# Minibinder substitutions against a flavin reductase-like protein

The target is a flavin reductase-like domain-containing protein from Thermogemmatispora.

Target sequence: MSIDREFFRHVLGQFATGVTVVTTRGSAGLVGLTVNAFCSVSLDPPLVLVCIDLKSRTLQAIRESQIFAVNILSEEQEELARCFALPSEERYRYFCHAPYHPGVTGAPLLEGTLGFVEARLVADYPGGDHAILLGEVVALGTADQPSSDSANAANEHQVAGMGTLQDGNREAGQPGGKQPLAYYRGRYRHLAHDYARPSLSSLSAPGDVI

Starting binder sequence: STDRFLKLAGFENFDPDDPEHREIIAELVEKAQDNGYDLTEEELIEAVERALAGDDGDIEDLFELLFDVMIDRV

Here is the predicted structure of the unmutated complex.
């Protein structure tokens, strides 16, 4: 195989993604890992996947617990993303001091995120230097719409009903809605506003311009 | 910044003879090498010690690189 690893990542880095922290609870406590290899897989059954490095302590914890949560980070959570990416005492012993509450699976759900998915592990495929973890979604929610588990009757009683379309307009074009943390060309990025000022994060440090 | 990296990595009181600190150094170096960067444990230890001493010449670029590439990505 002659594909250069650096060029592989350069090419794949042209595909902008969100940023997640994948969390679980193992016998040794809470664990989390910053991951961008996340996607939806299926609506029926509701499936997602994440790809996690085989060397990861988080992978081993998920294999033990058989559950995981995907916490979708806002732009305000870049420091949390940095912490859960580093192999450090702050991460491993102190869970990055992250505010959280337990989900229905027992996985920690990070506060302040755009949303979350809780999944039961249903398949664990080899993917070279990563494992492909397929999860069946058992609960999910966003900051605007509280958690829903197994899509039962609680969904029929959403407080944010059709009469709150003004909130939707707020997200579409007004300040006040949370924006995602993105990852693009090997860097954390923040989305630009509708008035199309280029994001300075896409230009990175001043040295890139000079 | 160097200060933010040292804080998040738990290196504000870095000790190159502490086995826990050495394990973190080894994991950081391995992850950087997996991302195609030619970094050794000795080089990272030196960078951490220089940052603690206030010498932040080209070290800030290394730490920002480490922040950015440590995400689990394919």
């Amino acid at each position: 195989m002659s594909i250069d690893r650096e060029f592989f990542r350069h090419v794949l880095g042209q595909f902008a993604t969100g940023v997640t922290v994948v969390t679980t609870r193992g016998s040794a406590g809470l664990v989390g890992l910053t991951v961008n290899a996340f996607c939806s897989v299926s609506l029926d059954p509701p499936l997602v996947l994440v790809c996690i490095d085989l060397k990861s302590r988080t992978l081993q914890a998920i294999r033990e617990s058989q559950i995981f949560a995907v916490n979708i980070l806002s732009e305000e959570q870049e420091e949390l993303a940095r912490c859960f990416a580093l192999p450090s005492e702050e991460r491993y012993r102190y869970f990055c001091h992250a505010p959280y509450h337990p989900g229905v699976t027992g996985a920690p759900l990070l506060e302040g995120t755009l949303g979350f998915v809780e999944a039961r592990l249903v398949a664990d495929y080899p993917g070279g230097d990563h494992a492909i973890l397929l999860g069946e979604v058992v609960a999910l929610g966003t900051a605007d719409q509280p958690s829903s588990d197994s899509a039962n009757a609680a969904n029929e009683h959403q407080v944010a009903g059709m009469g709150t379309l003004q909130d939707g307009n707020r997200e579409a074009g007004q300040p006040g809605g949370k924006q995602p943390l993105a990852y693009y060309r090997g860097r954390y990025r923040h989305l630009a506003h509708d008035y199309a000022r280029p994001s300075l994060s896409s230009l990175s440090a001043p040295g890139d311009v000079i | 910044s160097t200060d933010r990296f040292l804080k998040l990595a738990g290196f504000e009181n870095f000790d190159p003879d502490d086995p826990e600190h050495r394990e973190i150094i080894a994991e950081l170096v391995e992850k950087a090498q997996d991302n195609g960067y030619d970094l050794t444990e000795e080089e990272l230890i030196e960078a951490v010690e220089r940052a603690l001493a206030g010498d932040d010449g080209d070290i800030e670029d290394l730490f920002e690189l480490l922040f950015d590439v440590m995400i689990d990505r394919v």

All structures and binding outcomes here are computed predictions, and none comes from an experiment.

## 1. Asp34Glu

With Asp34Glu installed, the binder is predicted to perform about as well as before. In binder helix 2, Asp34 forms a salt bridge with target Lys55 and a backbone hydrogen bond to Arg9, but lies near the like-charged Asp53. The longer glutamate pairs with target Arg5 and Arg9 instead, apparently an even trade. The starting sequence remains the working design.

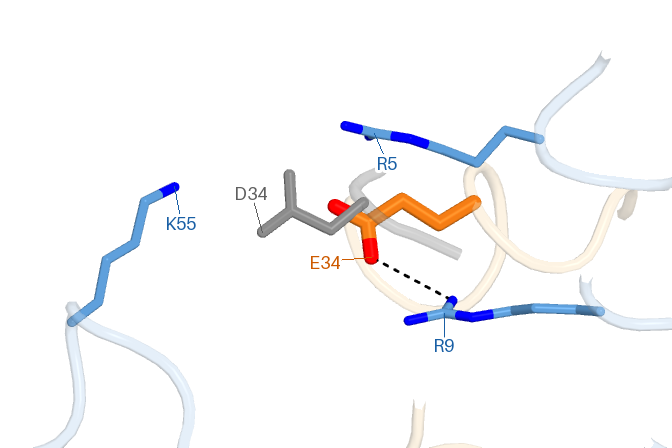
Asp34Glu with target Arg5, Arg9 and Lys55; in the close-ups the old side chain is gray, the new one orange and target residues blue. Only one of the repeated predictions is pictured each time, with dashes for its possible hydrogen bonds; the text follows the consensus of the predictions, so the two can differ.

## 2. Glu23Leu

In the Glu23Leu mutant, the binder's modelled hold on the target is essentially unchanged. Glu23, in helix 2, forms a salt bridge with target Arg57, whereas leucine finds no lasting partner. That ion pair seems to contribute little, as is common where water competes for the charges. The substitution is not kept.

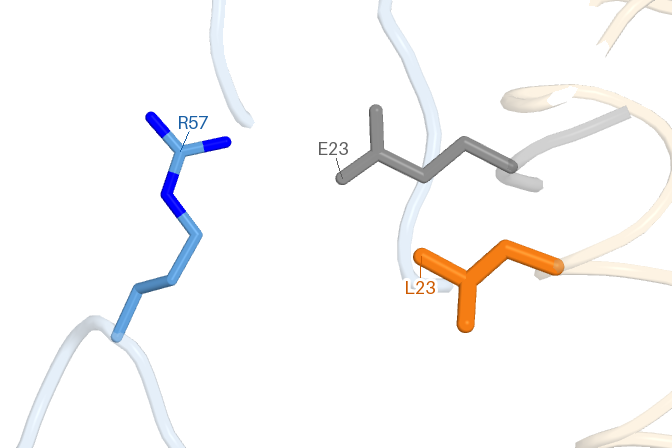
Glu23Leu with target Arg57.

## 3. Met70Arg

Once Met70Arg is introduced, the predicted interaction weakens. Met70, in binder helix 4, rests against target Ala85 and Leu86. Arginine leaves this nonpolar patch for target Gly186, and the binder's Phe67 also loses contact with Leu86. A charged side chain is probably a poor cover for this surface, and Met70 stays.

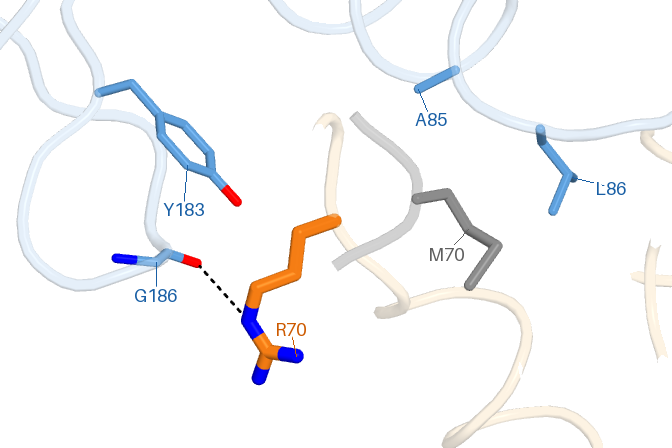
Met70Arg with target Ala85, Leu86, Tyr183 and Gly186.

## 4. Leu28Glu

With Leu28Glu installed, the design is expected to be an inferior binder. Leu28, in helix 2, lies against target Pro87. The mutant cannot be placed reliably on the target, so its contacts are unknown. A carboxylate may be costly beside the nonpolar proline ring, or may unsettle the binder's own packing. The working design is unchanged.

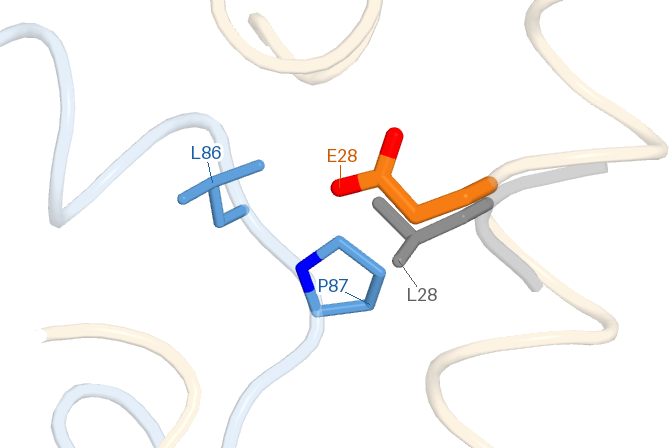
Leu28Glu, laid onto the earlier design's pose, with target Leu86 and Pro87.

## 5. Ile24Ser

In the Ile24Ser mutant, the binder's predicted hold is stronger. Ile24, in helix 2, presses against the target loop at Pro87 and Ser88. Serine still touches Pro87 and adds a hydrogen bond to its backbone, while the binder's Met70 now reaches Pro87 too. A small hydroxyl-bearing side chain plausibly lets the loop nestle in while satisfying a backbone polar group. This mutant becomes the working design.

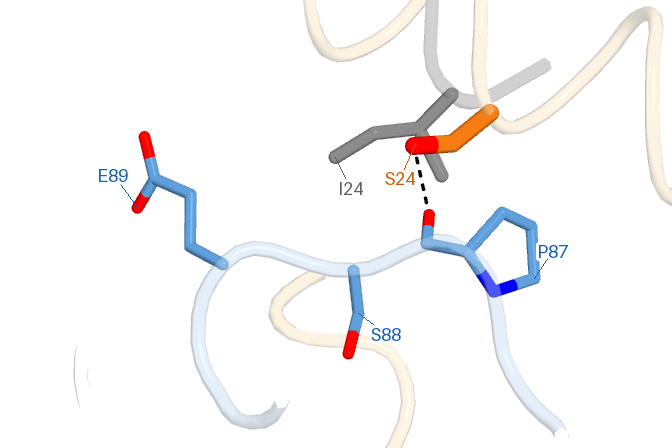
Ile24Ser with target Pro87, Ser88 and Glu89.

## 6. Glu27Asp

Once Glu27Asp is introduced, the computed interaction persists at about the same strength. Glu27, in helix 2, leans on target Pro87, and the shorter aspartate makes no consistent contact. The binder's Ser24 loses its hydrogen bond, but its Arg4 and Lys7 gain salt bridges with target Glu90. These shifts may cancel out. Glu27 is retained.

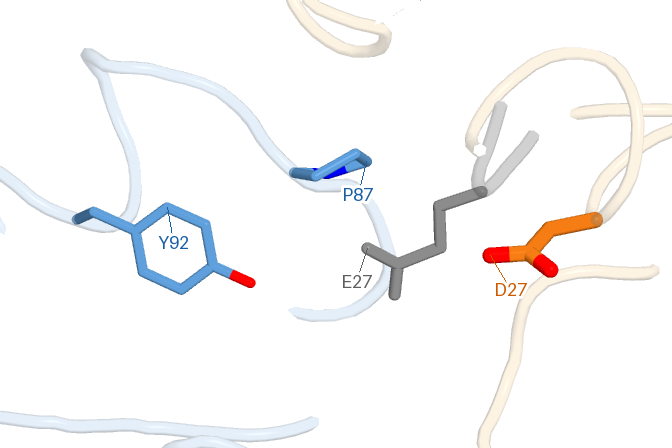
Glu27Asp with target Pro87 and Tyr92.

## 7. Met70Phe

With Met70Phe installed, the model predicts a far inferior binder. Phenylalanine in helix 4 touches the same target residues as methionine, namely Ala85, Leu86 and Pro87, so the contacts do not readily explain the drop. Taken with the arginine result, it suggests that the site needs a side chain that is both nonpolar and flexible. The working design keeps Met70.

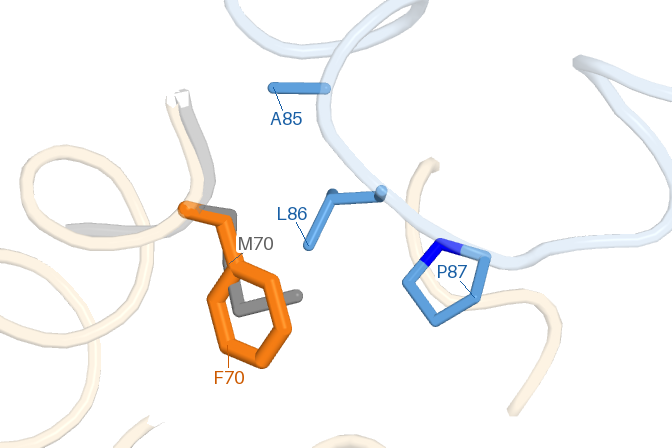
Met70Phe with target Ala85, Leu86 and Pro87.

## 8. Phe5Asn

In the Phe5Asn mutant, the binder's expected hold is weaker. Phe5, in helix 1, only grazes target Leu86, and asparagine has no stable contact. Farther away, the binder's Met70 loses target Pro87 and its Glu64 loses the salt bridge with target Arg82. The ring may therefore matter mainly for holding the binder's helices in position. The substitution is dropped.

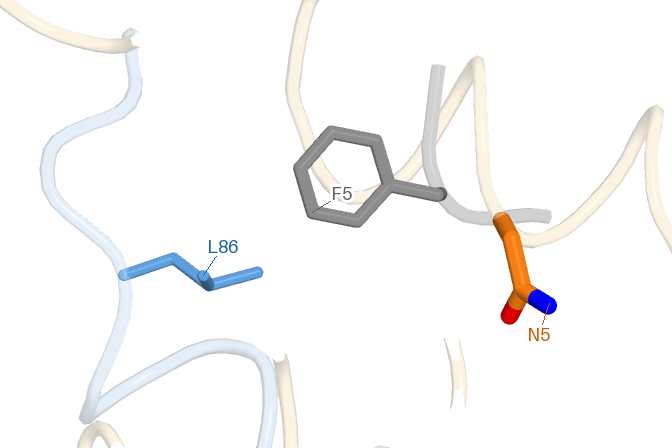
Phe5Asn with target Leu86.

## 9. Asp72Tyr

Once Asp72Tyr is introduced, the modelled interaction weakens sharply. Asp72, in the binder's C-terminal loop, makes backbone-to-backbone hydrogen bonds with target Thr34 and Asn36, and also hydrogen bonds to His130 and the backbone of Asp53. Tyrosine loses all of these and lies against target Ala37, Cys51 and His130. The ring is probably too bulky to let the loop seat against the target backbone. Asp72 stays.

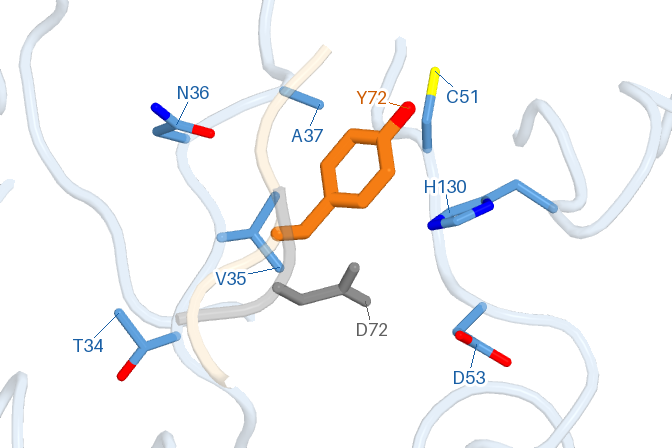
Asp72Tyr with target Thr34, Val35, Asn36, Ala37, Cys51, Asp53 and His130.

## 10. Arg4Glu

With Arg4Glu installed, the design is predicted to be a superior binder. Arg4, in helix 1, forms a salt bridge with target Glu79. Glutamate pairs with target Arg82 instead, and although it sits near the like-charged Glu79, the binder's Lys7 now forms a salt bridge with that residue. The gain plausibly comes from engaging both target charges in place of one. The working design now carries Arg4Glu+Ile24Ser.

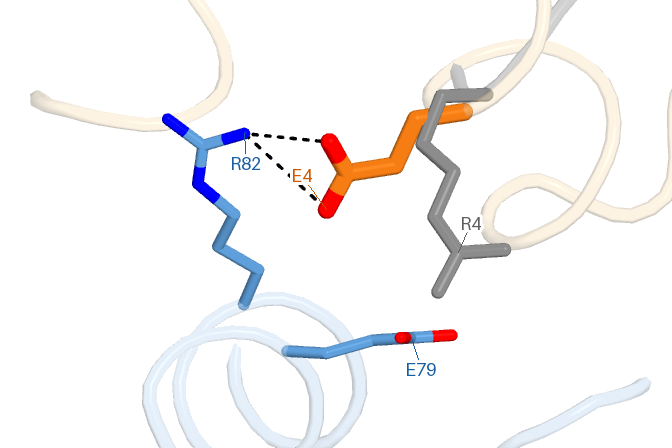
Arg4Glu with target Glu79 and Arg82.

## 11. Phe67Glu

In the Phe67Glu mutant, the binder's computed hold is much weaker. Phe67, in helix 4, lies across target Arg82 and Leu86. Glutamate forms a salt bridge with Arg82 but gives up Leu86, and the salt bridges of binder Glu4 and Lys7 disappear. An ion pair here seems a poor replacement for a broad nonpolar face, and it may compete with Glu4 for the same arginine. Phe67 is retained.

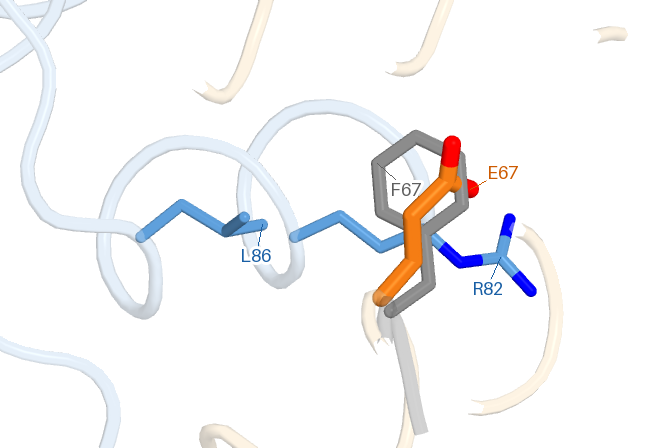
Phe67Glu with target Arg82 and Leu86.

## 12. Asp72Asn

Once Asp72Asn is introduced, the interaction is expected to weaken. Asparagine preserves the binder loop's backbone pairing with target Thr34 and Asn36, bonds to the backbones of Cys51 and Asp53, and removes the like-charge encounter with Asp53. However, it loses the hydrogen bond to target His130. That bond, or the negative charge itself, appears to be worth more than the relief from repulsion. The substitution is not kept.

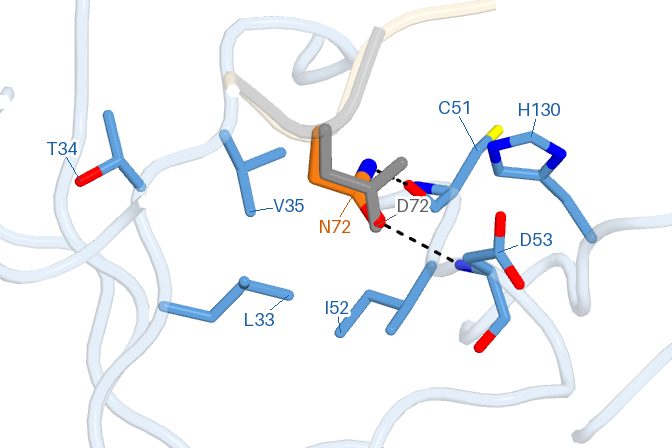
Asp72Asn with target Leu33, Thr34, Val35, Cys51, Ile52, Asp53 and His130.

## 13. Phe5Val

With Phe5Val installed, the prediction is for a far inferior binder. Valine lacks even the slight touch of Phe5 on target Leu86, and the binder's neighboring Glu4 and Lys7 lose their salt bridges with target Arg82 and Glu79. Since polar and nonpolar replacements both fare poorly, the large ring itself probably supports helix 1. The working design keeps Phe5.

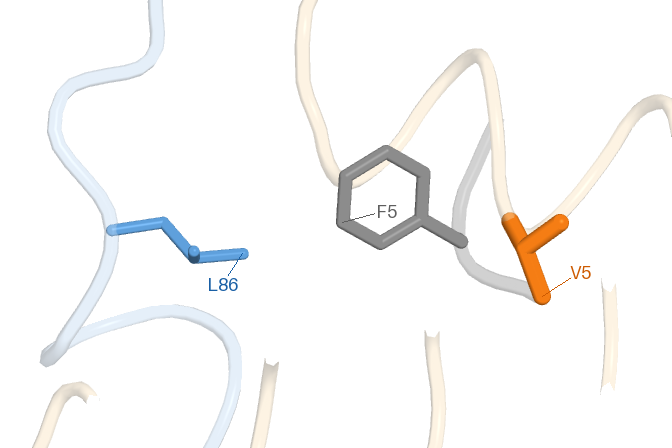
Phe5Val with target Leu86.

## 14. Asp68Tyr

In the Asp68Tyr mutant, the binder's modelled hold is weaker. Asp68, in helix 4, has a backbone hydrogen bond to target Tyr183 and a salt bridge with Arg187. Tyrosine keeps the hydrogen bond and rests against target Arg187 and Tyr188, but cannot form the ion pair. The extra surface apparently does not repay the lost charge, and Asp68 stays.

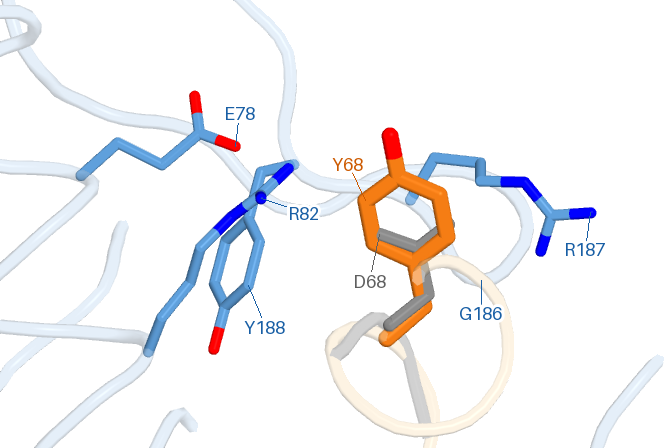
Asp68Tyr with target Glu78, Arg82, Gly186, Arg187 and Tyr188.

## 15. Asp72Phe

Once Asp72Phe is introduced, the predicted interaction weakens greatly. Phenylalanine touches only target His130, and every hydrogen bond made by this loop position is gone, including those to target Thr34 and Asn36. The resemblance to tyrosine suggests that an aromatic ring, with or without a hydroxyl, does not fit this polar site. The working design is unchanged.

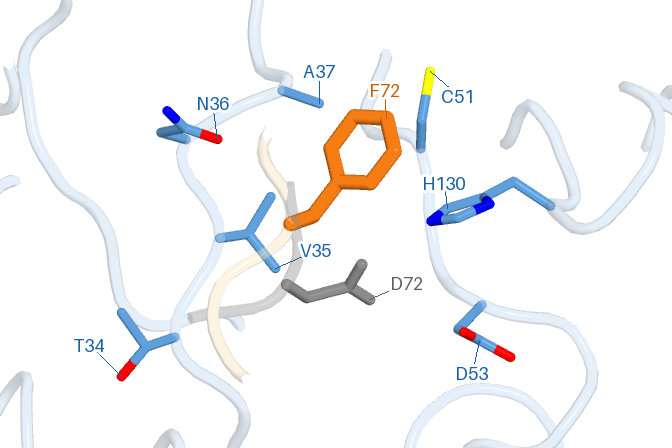
Asp72Phe with target Thr34, Val35, Asn36, Ala37, Cys51, Asp53 and His130.

## 16. Asp72Gln

With Asp72Gln installed, the design is computed to be a much poorer binder. Glutamine keeps the hydrogen bonds to target Thr34, Asn36 and His130 but loses the one to the Asp53 backbone. The binder's terminal Val74 also comes away from target Phe8 and His130, perhaps displaced by the added length. A bond to His130 is thus not enough, and the site seems to need aspartate's short reach together with its charge. Asp72 is retained.

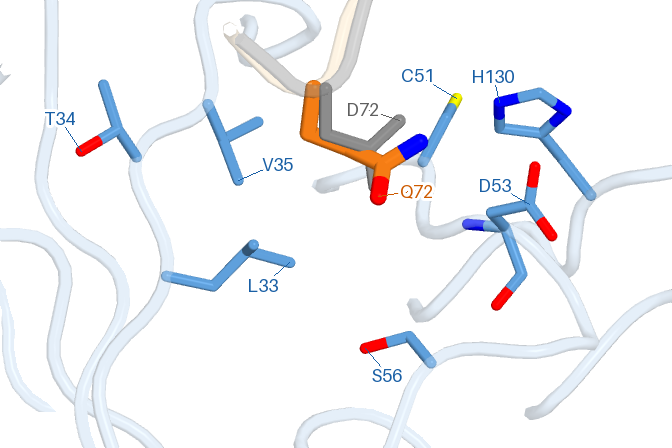
Asp72Gln with target Leu33, Thr34, Val35, Cys51, Asp53, Ser56 and His130.

## 17. Leu28Met

In the Leu28Met mutant, the binder's predicted hold is stronger. Methionine in helix 2 lies against target Pro87 just as leucine does, and the only addition is closer contact between binder Asn35 and target Arg9. The contacts explain little, though an unbranched side chain may fit the proline better while staying nonpolar, unlike glutamate. This mutant becomes the working design.

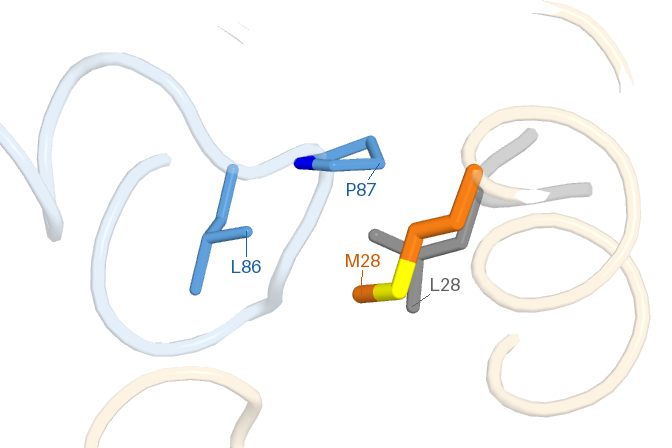
Leu28Met with target Leu86 and Pro87.

## The resulting design

The best design overall carries Arg4Glu+Ile24Ser+Leu28Met. It is predicted to bind far better than the starting sequence, and its interface is modelled with confidence.

Final binder sequence: STDEFLKLAGFENFDPDDPEHRESIAEMVEKAQDNGYDLTEEELIEAVERALAGDDGDIEDLFELLFDVMIDRV

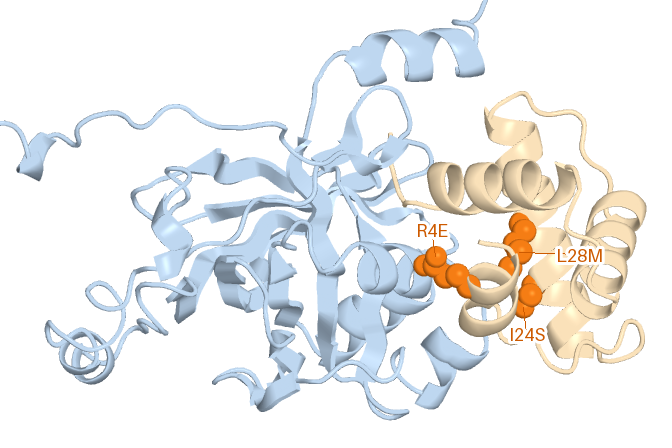
The whole final complex, with the target pale blue, the binder pale orange and the side chains that differ from the start as orange spheres.

## What the target wants from a binder

The predictions favor a C-terminal binder loop that pairs with the backbone of target Thr34 and Asn36. Aspartate at binder position 72 anchors it, reaching both target His130 and the Asp53 backbone. Asparagine is worse there, and glutamine and aromatic rings are far worse. Binder Ile71, Arg73 and Val74 make the surrounding contacts, though none was varied.

Around target Ala85, Leu86 and Pro87, the predictions favor well-fitted nonpolar side chains: methionine at binder positions 28 and 70, and phenylalanine at 67. Charges at these positions are best avoided, as is a rigid ring at 70. Position 24 does better with a small serine that bonds to the Pro87 backbone, and Phe5 is worth keeping despite its minimal contact.

Among the charges, the predictions favor binder Glu4 and Lys7 opposite target Arg82 and Glu79, and binder Asp68 opposite target Arg187. Binder positions 23, 27 and 34 each tolerate the one substitution tried, without gain. Salt bridges appear to help where they complement the packing and hydrogen bonds, and should not be added at their expense.